# Designing a nanobody against Entamoeba tRNA-intron lyase

The target, tRNA-intron lyase from Entamoeba: MSDGDEFITIHNPIYIYQKYGIGKSLFKQKGIDKDEPISIITKIEYVYLNELNEINKEDYRTIVLNEKEKMKYQLYCELKKKGLFIKDGFKYGCDFVVYKNHPQYCHSSYGVILMNIHQSLINNELIGLCRLLHNVKKHLLLCNYDNSFITMKEINWVSMENK

The starting nanobody, numbered sequentially along its chain: EVQLVESGGGVVQPGGSLRLSCAASGFTSTDNDMYWYRQAAGIERELIASIDDDGDAKYVDSVKGRFTISRDNSENTMYLQMNSLRAEDTGLYYCARDRDSYDSPDPFAQYWGQGTLVTVSS

This is the structural model for those sequences.
């Protein structure tokens, strides 16, 4: 059994993607010969959908979140409460990327880091990440969970002021 | 002071064309996405098109092939060319833009215009 980084397969991806922006916009995976479309989602996304009773019985599985994943899930839920759409941010060095509208119709605006789950994030690493995100037209949000609420701080790359 | 002002709305017959403009002022950069939304009577606003600062456009299926979004960053103006208009395109059209940094404590805030009315009737 793999660790908590495994992706999860679910059915009914058209409805799930249209409503939540979860999964890929293309609903058919190569090598799938059945008429039933599938999608691949993260553990965080699975837990979110399962708590909303959106997981079909055939897709049920036991998912256990470790302490870091639970904190990441809490941030995910807070962002969803704001009406946002969220994708995994791994390829940008972030925990999430956030869209203000459905991902099919807009680009993501922010890379999001939950500071609580990153042990030694130093200033040089933050500067590098901010530059990376700026090059792809994203801003960096640093989030910190303290007791029952999350604070957010936007960090922007200001290249003109660094002359 | 930040301001978005739409223009170009009007009354047109089905199959006709209109071009909407959105003039933006008071922003310190041009590197944020811009959007067109529309709102028919009794319905929530819906996104119809978006464009980034490089001119990369995305459309909802109902307008794809008929509408073209574009922007002129030197004039800080966005456009929506609407062709082959249909009765269901009737509504109030809004432009929107993401905030500049530090314009609002809410990092997800957007600015909106007042809207311009498009009526497609035979």
């Amino acid at each position: 059994m793999s660790d908590g980084d495994e992706f999860i397969t679910i059915h009914n991806p058209i409805y799930i993607y249209q409503k939540y922006g979860i999964g890929k916009s293309l609903f058919k995976q190569k090598g799938i010969d059945k008429d039933e479309p599938i999608s691949i989602i993260t553990k965080i996304e699975y837990v979110y959908l399962n708590e909303l009773n959106e997981i079909n019985k055939e897709d049920y599985r036991t998912i256990v979140l470790n302490e870091k994943e639970k904190m990441k899930y809490q941030l995910y839920c807070e962002l969803k409460k704001k009406g946002l759409f969220i994708k995994d941010g791994f390829k940008y060095g972030c925990d999430f990327v956030v869209y203000k509208n459905h991902p099919q119709y807009c680009h993501s605006s922010y890379g999001v880091i939950l500071m609580n789950i990153h042990q030694s994030l130093i200033n040089n690493e933050l500067i590098g990440l901010c530059r990376l995100l700026h090059n792809v037209k994203k801003h960096l949000l640093l989030c910190n969970y303290d007791n029952s609420f999350i604070t957010m701080k936007e960090i922007n790359w200001v290249s003109m002021e660094n002359k | 002071e930040v301001q978005l002002v739409e223009s170009g709305g009007g009354v047109v017959q089905p199959g006709g064309s209109l071009r909407l403009s959105c003039a933006a002022s008071g922003f310190t950069s041009t590197d944020n996405d811009m959007y067109w939304y529309r709102q028919a009577a009794g319905i929530e606003r819906e996104l119809i098109a978006s464009i980034d600062d490089d001119g990369d456009a995305k459309y909802v299926d109902s307008v794809k092939g008929r509408f073209t979004i574009s922007r002129d960053n030197s004039e800080n103006t966005m456009y929506l060319q609407m062709n082959s208009l249909r009765a269901e395109d009737t509504g109030l059209y809004y432009c929107a833009r993401d905030r500049d940094s530090y314009d609002s404590p809410d990092p997800f805030a957007q600015y909106w215009g007042q809207g311009t009315l498009v009526t497609v009737s035979s």

Every structure and binding outcome here is a prediction drawn from a modeled interface, not a measurement.

## 1. Positions 58 and 100

What happens with leucine in place of Lys58 in the binder's CDR2 loop and proline in place of Asp100 in CDR3? Neither original residue has contacts we can assign, as the starting nanobody cannot be reliably placed on the target.

This design outperforms the start in silico and becomes the baseline. Leu58 lies against the target's Tyr105, Cys106 and His107, while Pro100 makes no lasting contact. Hydrophobic packing or a stiffer loop could help, but their effects cannot be separated.

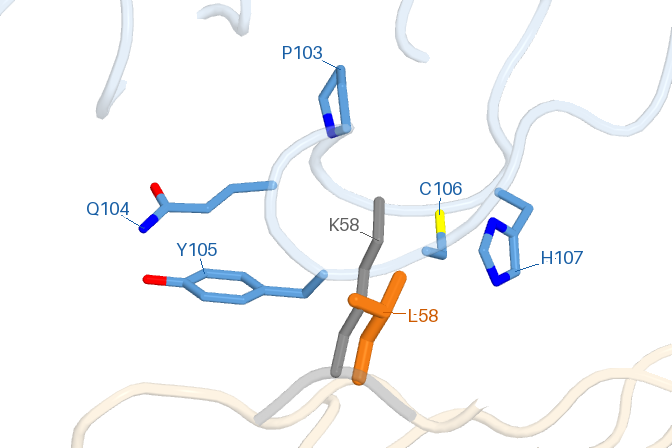
Leucine (orange) in place of Lys58 (gray), with target residues Pro103 to His107 (blue). Each close-up shows one of several predicted models, with close polar atoms joined by dashes; the text follows the consensus of the predictions, so the two can differ.

## 2. Position 108

How does the binder fare with proline in place of Phe108? This CDR3 ring nestles among the target's Leu79, Lys82, Leu84, Lys100, Tyr110, Leu141 and Met152.

It underperforms by a wide margin in silico, so the baseline stands. No convincing binding mode remains. Proline is probably too small for this largely hydrophobic pocket, and it also constrains the backbone.

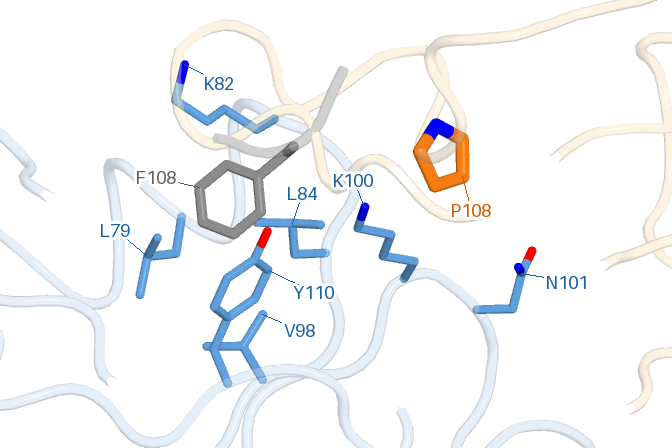
Proline in place of Phe108, overlaid on the earlier pose near target Leu79, Leu84 and Tyr110.

## 3. Positions 52 and 100

What about arginine in place of Asp52 in CDR2, with aspartate in place of Pro100? Asp52 rests against the target's His107, and Pro100 has no regular partner.

The design roughly matches the baseline in silico and is not kept. Arg52 reaches target His107 and Lys137, binder Asp53 settles against Lys137, and binder Asp56 hydrogen-bonds to His107. However, binder Asp54 loses its salt bridge to Lys137, and Ser101 lets go of target Glu154 and Asn156. Gains and losses may cancel.

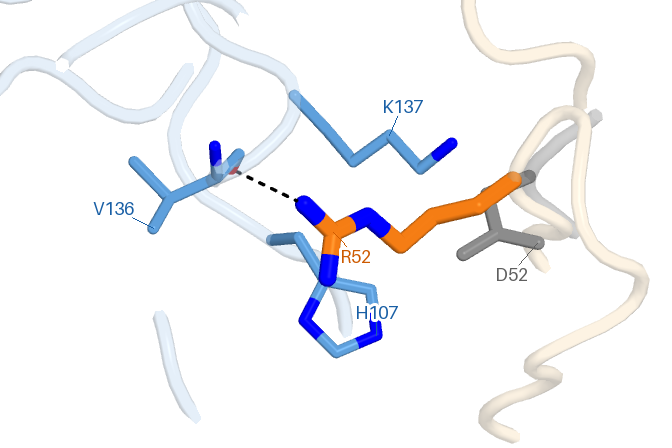
Arginine in place of Asp52, with target His107, Val136 and Lys137.

## 4. Positions 50 and 52

How does CDR2 respond to methionine in place of Ser50 and isoleucine in place of Asp52? Ser50 hydrogen-bonds to the backbone of target Tyr105 and touches Cys106, while Asp52 meets His107.

The pair heavily underperforms in silico and is dropped, with no dependable placement on the target. Methionine lacks serine's hydroxyl and may crowd the target loop, though isoleucine could also be responsible.

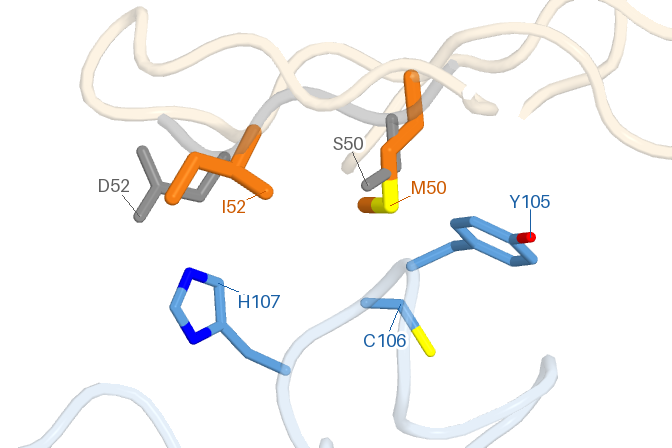
Methionine in place of Ser50 and isoleucine in place of Asp52, with target Tyr105, Cys106 and His107.

## 5. Positions 53 and 108

What follows from glutamate in place of Asp53 and asparagine in place of Phe108? Asp53, in CDR2, only grazes target Lys137, whereas Phe108 occupies the hydrophobic pocket.

In silico, this design greatly underperforms the baseline and is set aside. Its position on the target is uncertain. A small polar amide is plausibly a poor partner for the pocket's leucines and methionine, although glutamate's share is unknown.

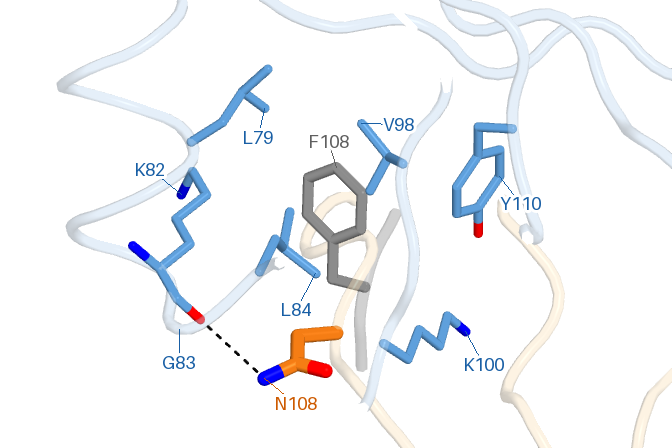
Asparagine in place of Phe108, with target Leu79, Leu84, Val98 and Tyr110.

## 6. Positions 58 and 108

What do tryptophan in place of Leu58 and arginine in place of Phe108 do? Leu58 covers the target loop from Tyr105 to His107, and Phe108 sits in its pocket.

Together they underperform sharply in silico, and neither is kept. No credible complex emerges. Burying arginine's charge near the target's Lys82 and Lys100 is likely costly, and tryptophan's bulk may add strain.

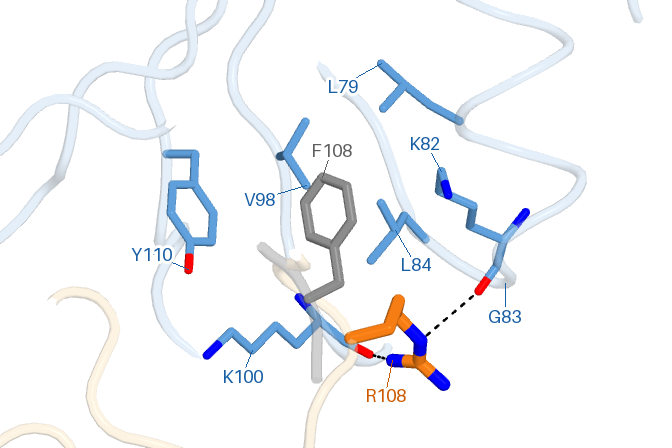
Arginine in place of Phe108, with target Lys82, Leu84, Lys100 and Tyr110.

## 7. Positions 58 and 101

Where do lysine in place of Leu58 and proline in place of Ser101 lead? Leu58 contacts target Tyr105 to His107, while Ser101, in CDR3, touches target Glu154 and hydrogen-bonds to Asn156.

The result is about level in silico, so the baseline stays. Lys58 covers the same residues and adds a hydrogen bond to the backbone of target Cys106. Pro101 keeps the Glu154 contact but not the bond to Asn156. Lysine's long hydrocarbon stem can apparently stand in for leucine.

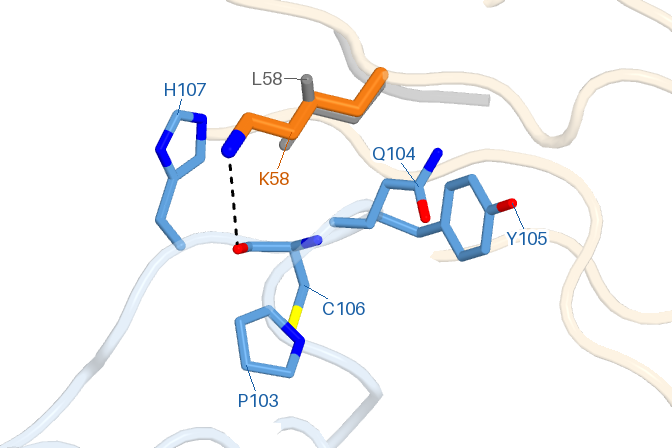
Lysine in place of Leu58, with target Tyr105, Cys106 and His107.

## 8. Positions 50 and 101

What is the effect of tryptophan in place of Ser50 and tyrosine in place of Ser101? The first serine meets target Tyr105 and Cys106, the second Glu154 and Asn156.

This design underperforms severely in silico and is discarded. It finds no well-defined fit. As with methionine, a large side chain at binder position 50 may lack room, but neither change there is tested alone.

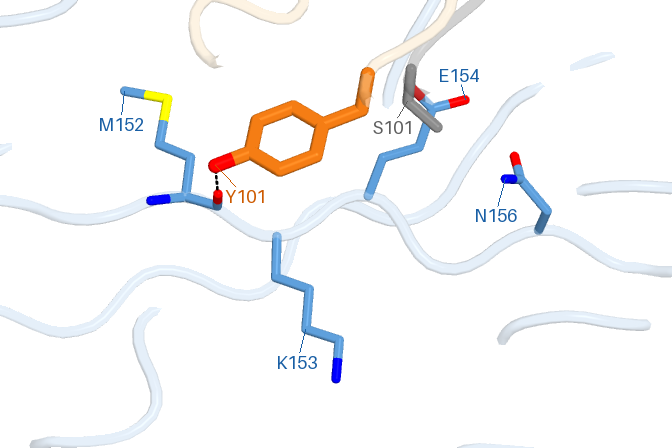
Tyrosine in place of Ser101, with target Met152, Lys153, Glu154 and Asn156.

## 9. Positions 52 and 53

How does arginine in place of Asp52 combine with serine in place of Asp53? Asp52 leans on target His107, and Asp53 brushes Lys137.

The combination outperforms in silico, and both changes join the baseline. Arg52 spans His107 and Lys137, while Ser53 only skims the latter. Binder Asp56 gains a hydrogen bond to His107, as does the Phe108 backbone to target Lys100, although Asp54 loses its salt bridge. Arginine's reach may help, but it only ties in design 3, so Ser53 or the retained Pro100 probably matters too.

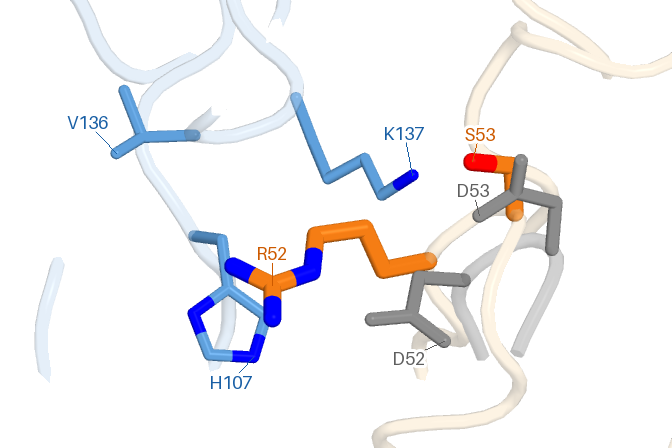
Arginine in place of Asp52 and serine in place of Asp53, with target His107, Val136 and Lys137.

## 10. Position 108

On this baseline, what comes of proline in place of Phe108? The phenylalanine now touches target Val98 as well as its earlier neighbors, and its backbone bonds to Lys100.

The change underperforms steeply in silico and is rejected. The binder has no trustworthy placement, suggesting that the revised CDR2 cannot make up for losing the ring.

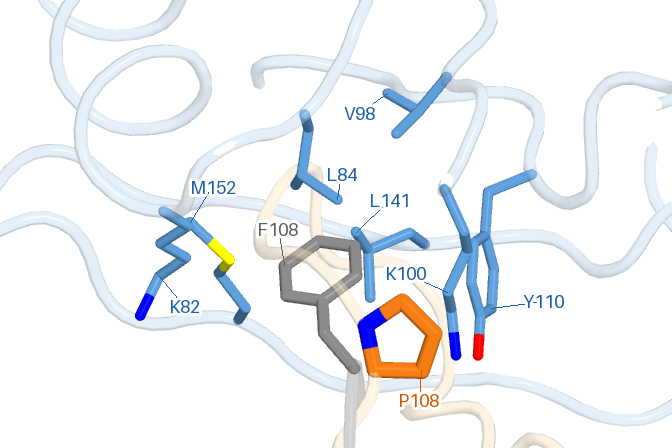
Proline in place of Phe108, overlaid on the earlier pose near target Val98, Leu141 and Met152.

## 11. Position 110

What does threonine in place of Gln110 do to the binder? This CDR3 glutamine makes only glancing contact with target Lys100.

The design outperforms the baseline in silico and replaces it. Thr110 hydrogen-bonds to Lys100, and binder Arg99 settles against target His139, while binder Asp98 gives up its salt bridge to Lys100. This lone change earns the credit, perhaps because a shorter side chain holds its polar group more steadily.

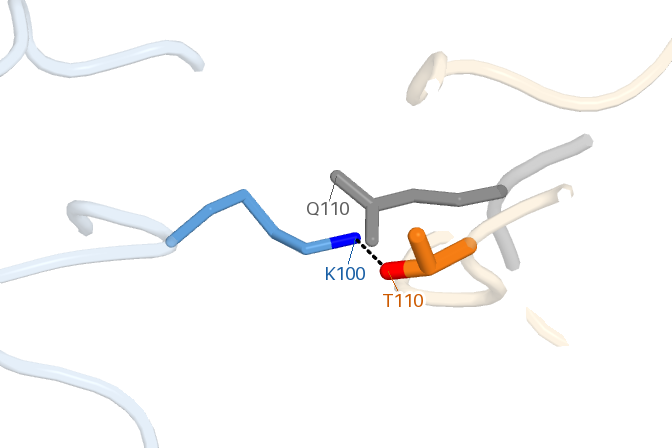
Threonine in place of Gln110, with target Lys100.

## 12. Positions 59 and 108

How about methionine in place of Tyr59 and tyrosine in place of Phe108? Tyr59, in CDR2, scarcely reaches target Tyr105, and Phe108 fills the pocket.

In silico the pair underperforms by a large margin, leaving the baseline intact. Met59 stays peripheral. Tyr108 keeps most pocket contacts but loses target Leu79, while binder Asp54 and Tyr102 part from target Lys137 and Asn156, respectively. The extra hydroxyl may suit the pocket poorly, but these modest shifts do not fully explain the drop.

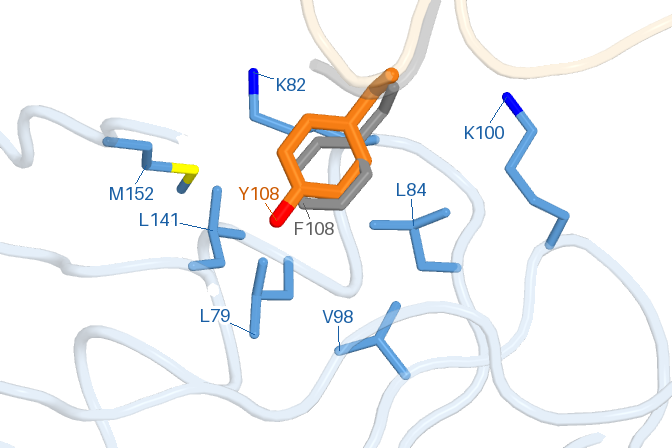
Tyrosine in place of Phe108, with target Leu79, Leu84, Leu141 and Met152.

## 13. Positions 33 and 101

What results from asparagine in place of Asp33 and proline in place of Ser101? Asp33, in CDR1, lightly touches target His107 and Ser109, and Ser101 now has no consistent partner.

This design outperforms in silico, and both changes carry forward. Asn33 hydrogen-bonds to Ser109 and the His107 backbone. Binder Asp31 gains a hydrogen bond to target His139 and Tyr35 meets target Lys100, though Tyr102 leaves target Asn156. Unlike aspartate, asparagine's side chain can donate hydrogen bonds, which may explain the gain. Pro101 makes no stable contact but could help shape CDR3.

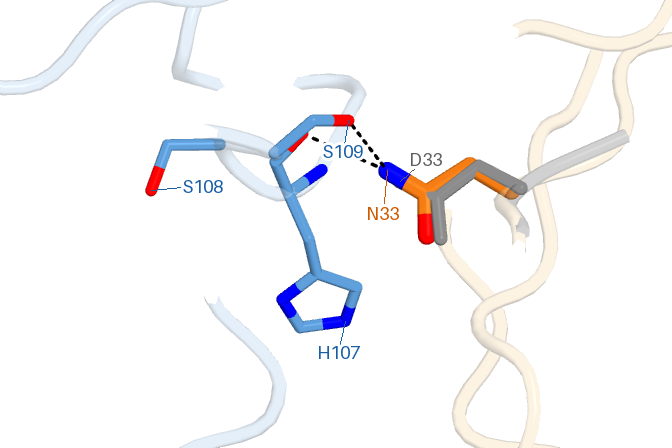
Asparagine in place of Asp33, with target His107, Ser108 and Ser109.

## 14. Positions 98 and 103

How does CDR3 respond to serine in place of Asp98 and glutamate in place of Asp103? Asp98 hydrogen-bonds to target Ser109, and Asp103 forms a salt bridge with target Lys153.

The design underperforms in silico, so both aspartates stay. Neither new residue holds a contact, and binder Pro107 slips off target Met152. Serine may be too short, while glutamate may carry the same charge too far out.

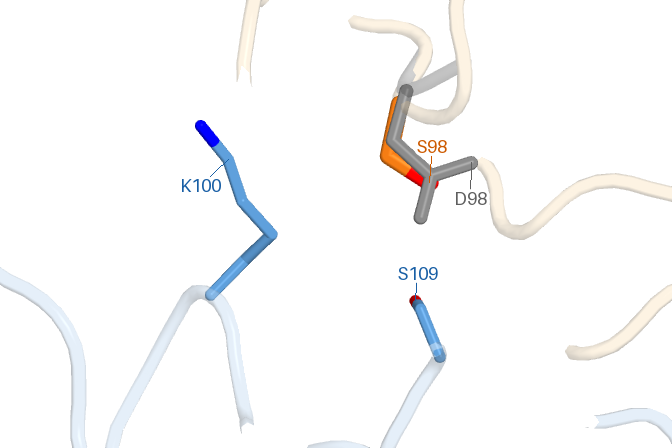
Serine in place of Asp98, with target Lys100 and Ser109.

## 15. Positions 52 and 108

What happens with lysine in place of Arg52 and tyrosine in place of Phe108? Arg52 lies along target His107 and Lys137, and Phe108 sits in the pocket, its backbone bonded to target Lys100.

The pair greatly underperforms in silico and is not adopted. No reliable arrangement with the target appears. Tyrosine is a suspect, since design 12 shares it, but losing arginine's flat guanidinium group may also hurt.

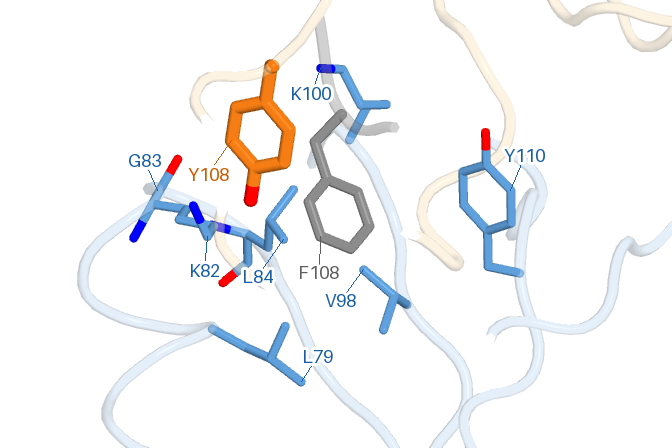
Tyrosine in place of Phe108, overlaid on the earlier pose near target Leu79, Leu84 and Tyr110.

## What the predictions favor

Design 13 is the best overall and far outperforms the start in silico. It carries Asn33, Arg52, Ser53, Leu58, Pro100, Pro101 and Thr110, and its interface is modeled with confidence.

Its sequence: EVQLVESGGGVVQPGGSLRLSCAASGFTSTDNNMYWYRQAAGIERELIASIRSDGDALYVDSVKGRFTISRDNSENTMYLQMNSLRAEDTGLYYCARDRPPYDSPDPFATYWGQGTLVTVSS

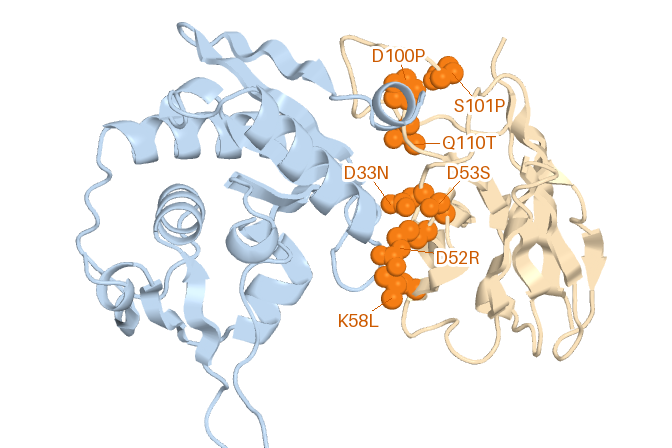
The final complex, with the target pale blue, the binder pale orange and side chains that differ from the start as orange spheres.

Above all, the predictions favor phenylalanine at binder position 108, in the target pocket lined by Leu79, Leu84, Tyr110, Leu141 and Met152, with binder Pro107 alongside.

Along the target's Tyr105 to Ser109 stretch, they favor small hydrogen-bonding side chains at binder Ser50 and Asn33, the reach of Arg52, and a hydrocarbon surface at 58, whether from leucine or lysine. Polar CDR3 residues complete the modeled interface: Asp98 pairs with target Ser109, Arg99 with His139 and Glu154, Asp103 with Lys153, and Thr110 with Lys100.

The predictions argue against proline at binder position 108. On the less direct evidence of paired changes, they also discourage asparagine, arginine or even tyrosine there, bulky residues at 50, and replacing Asp98 and Asp103 together.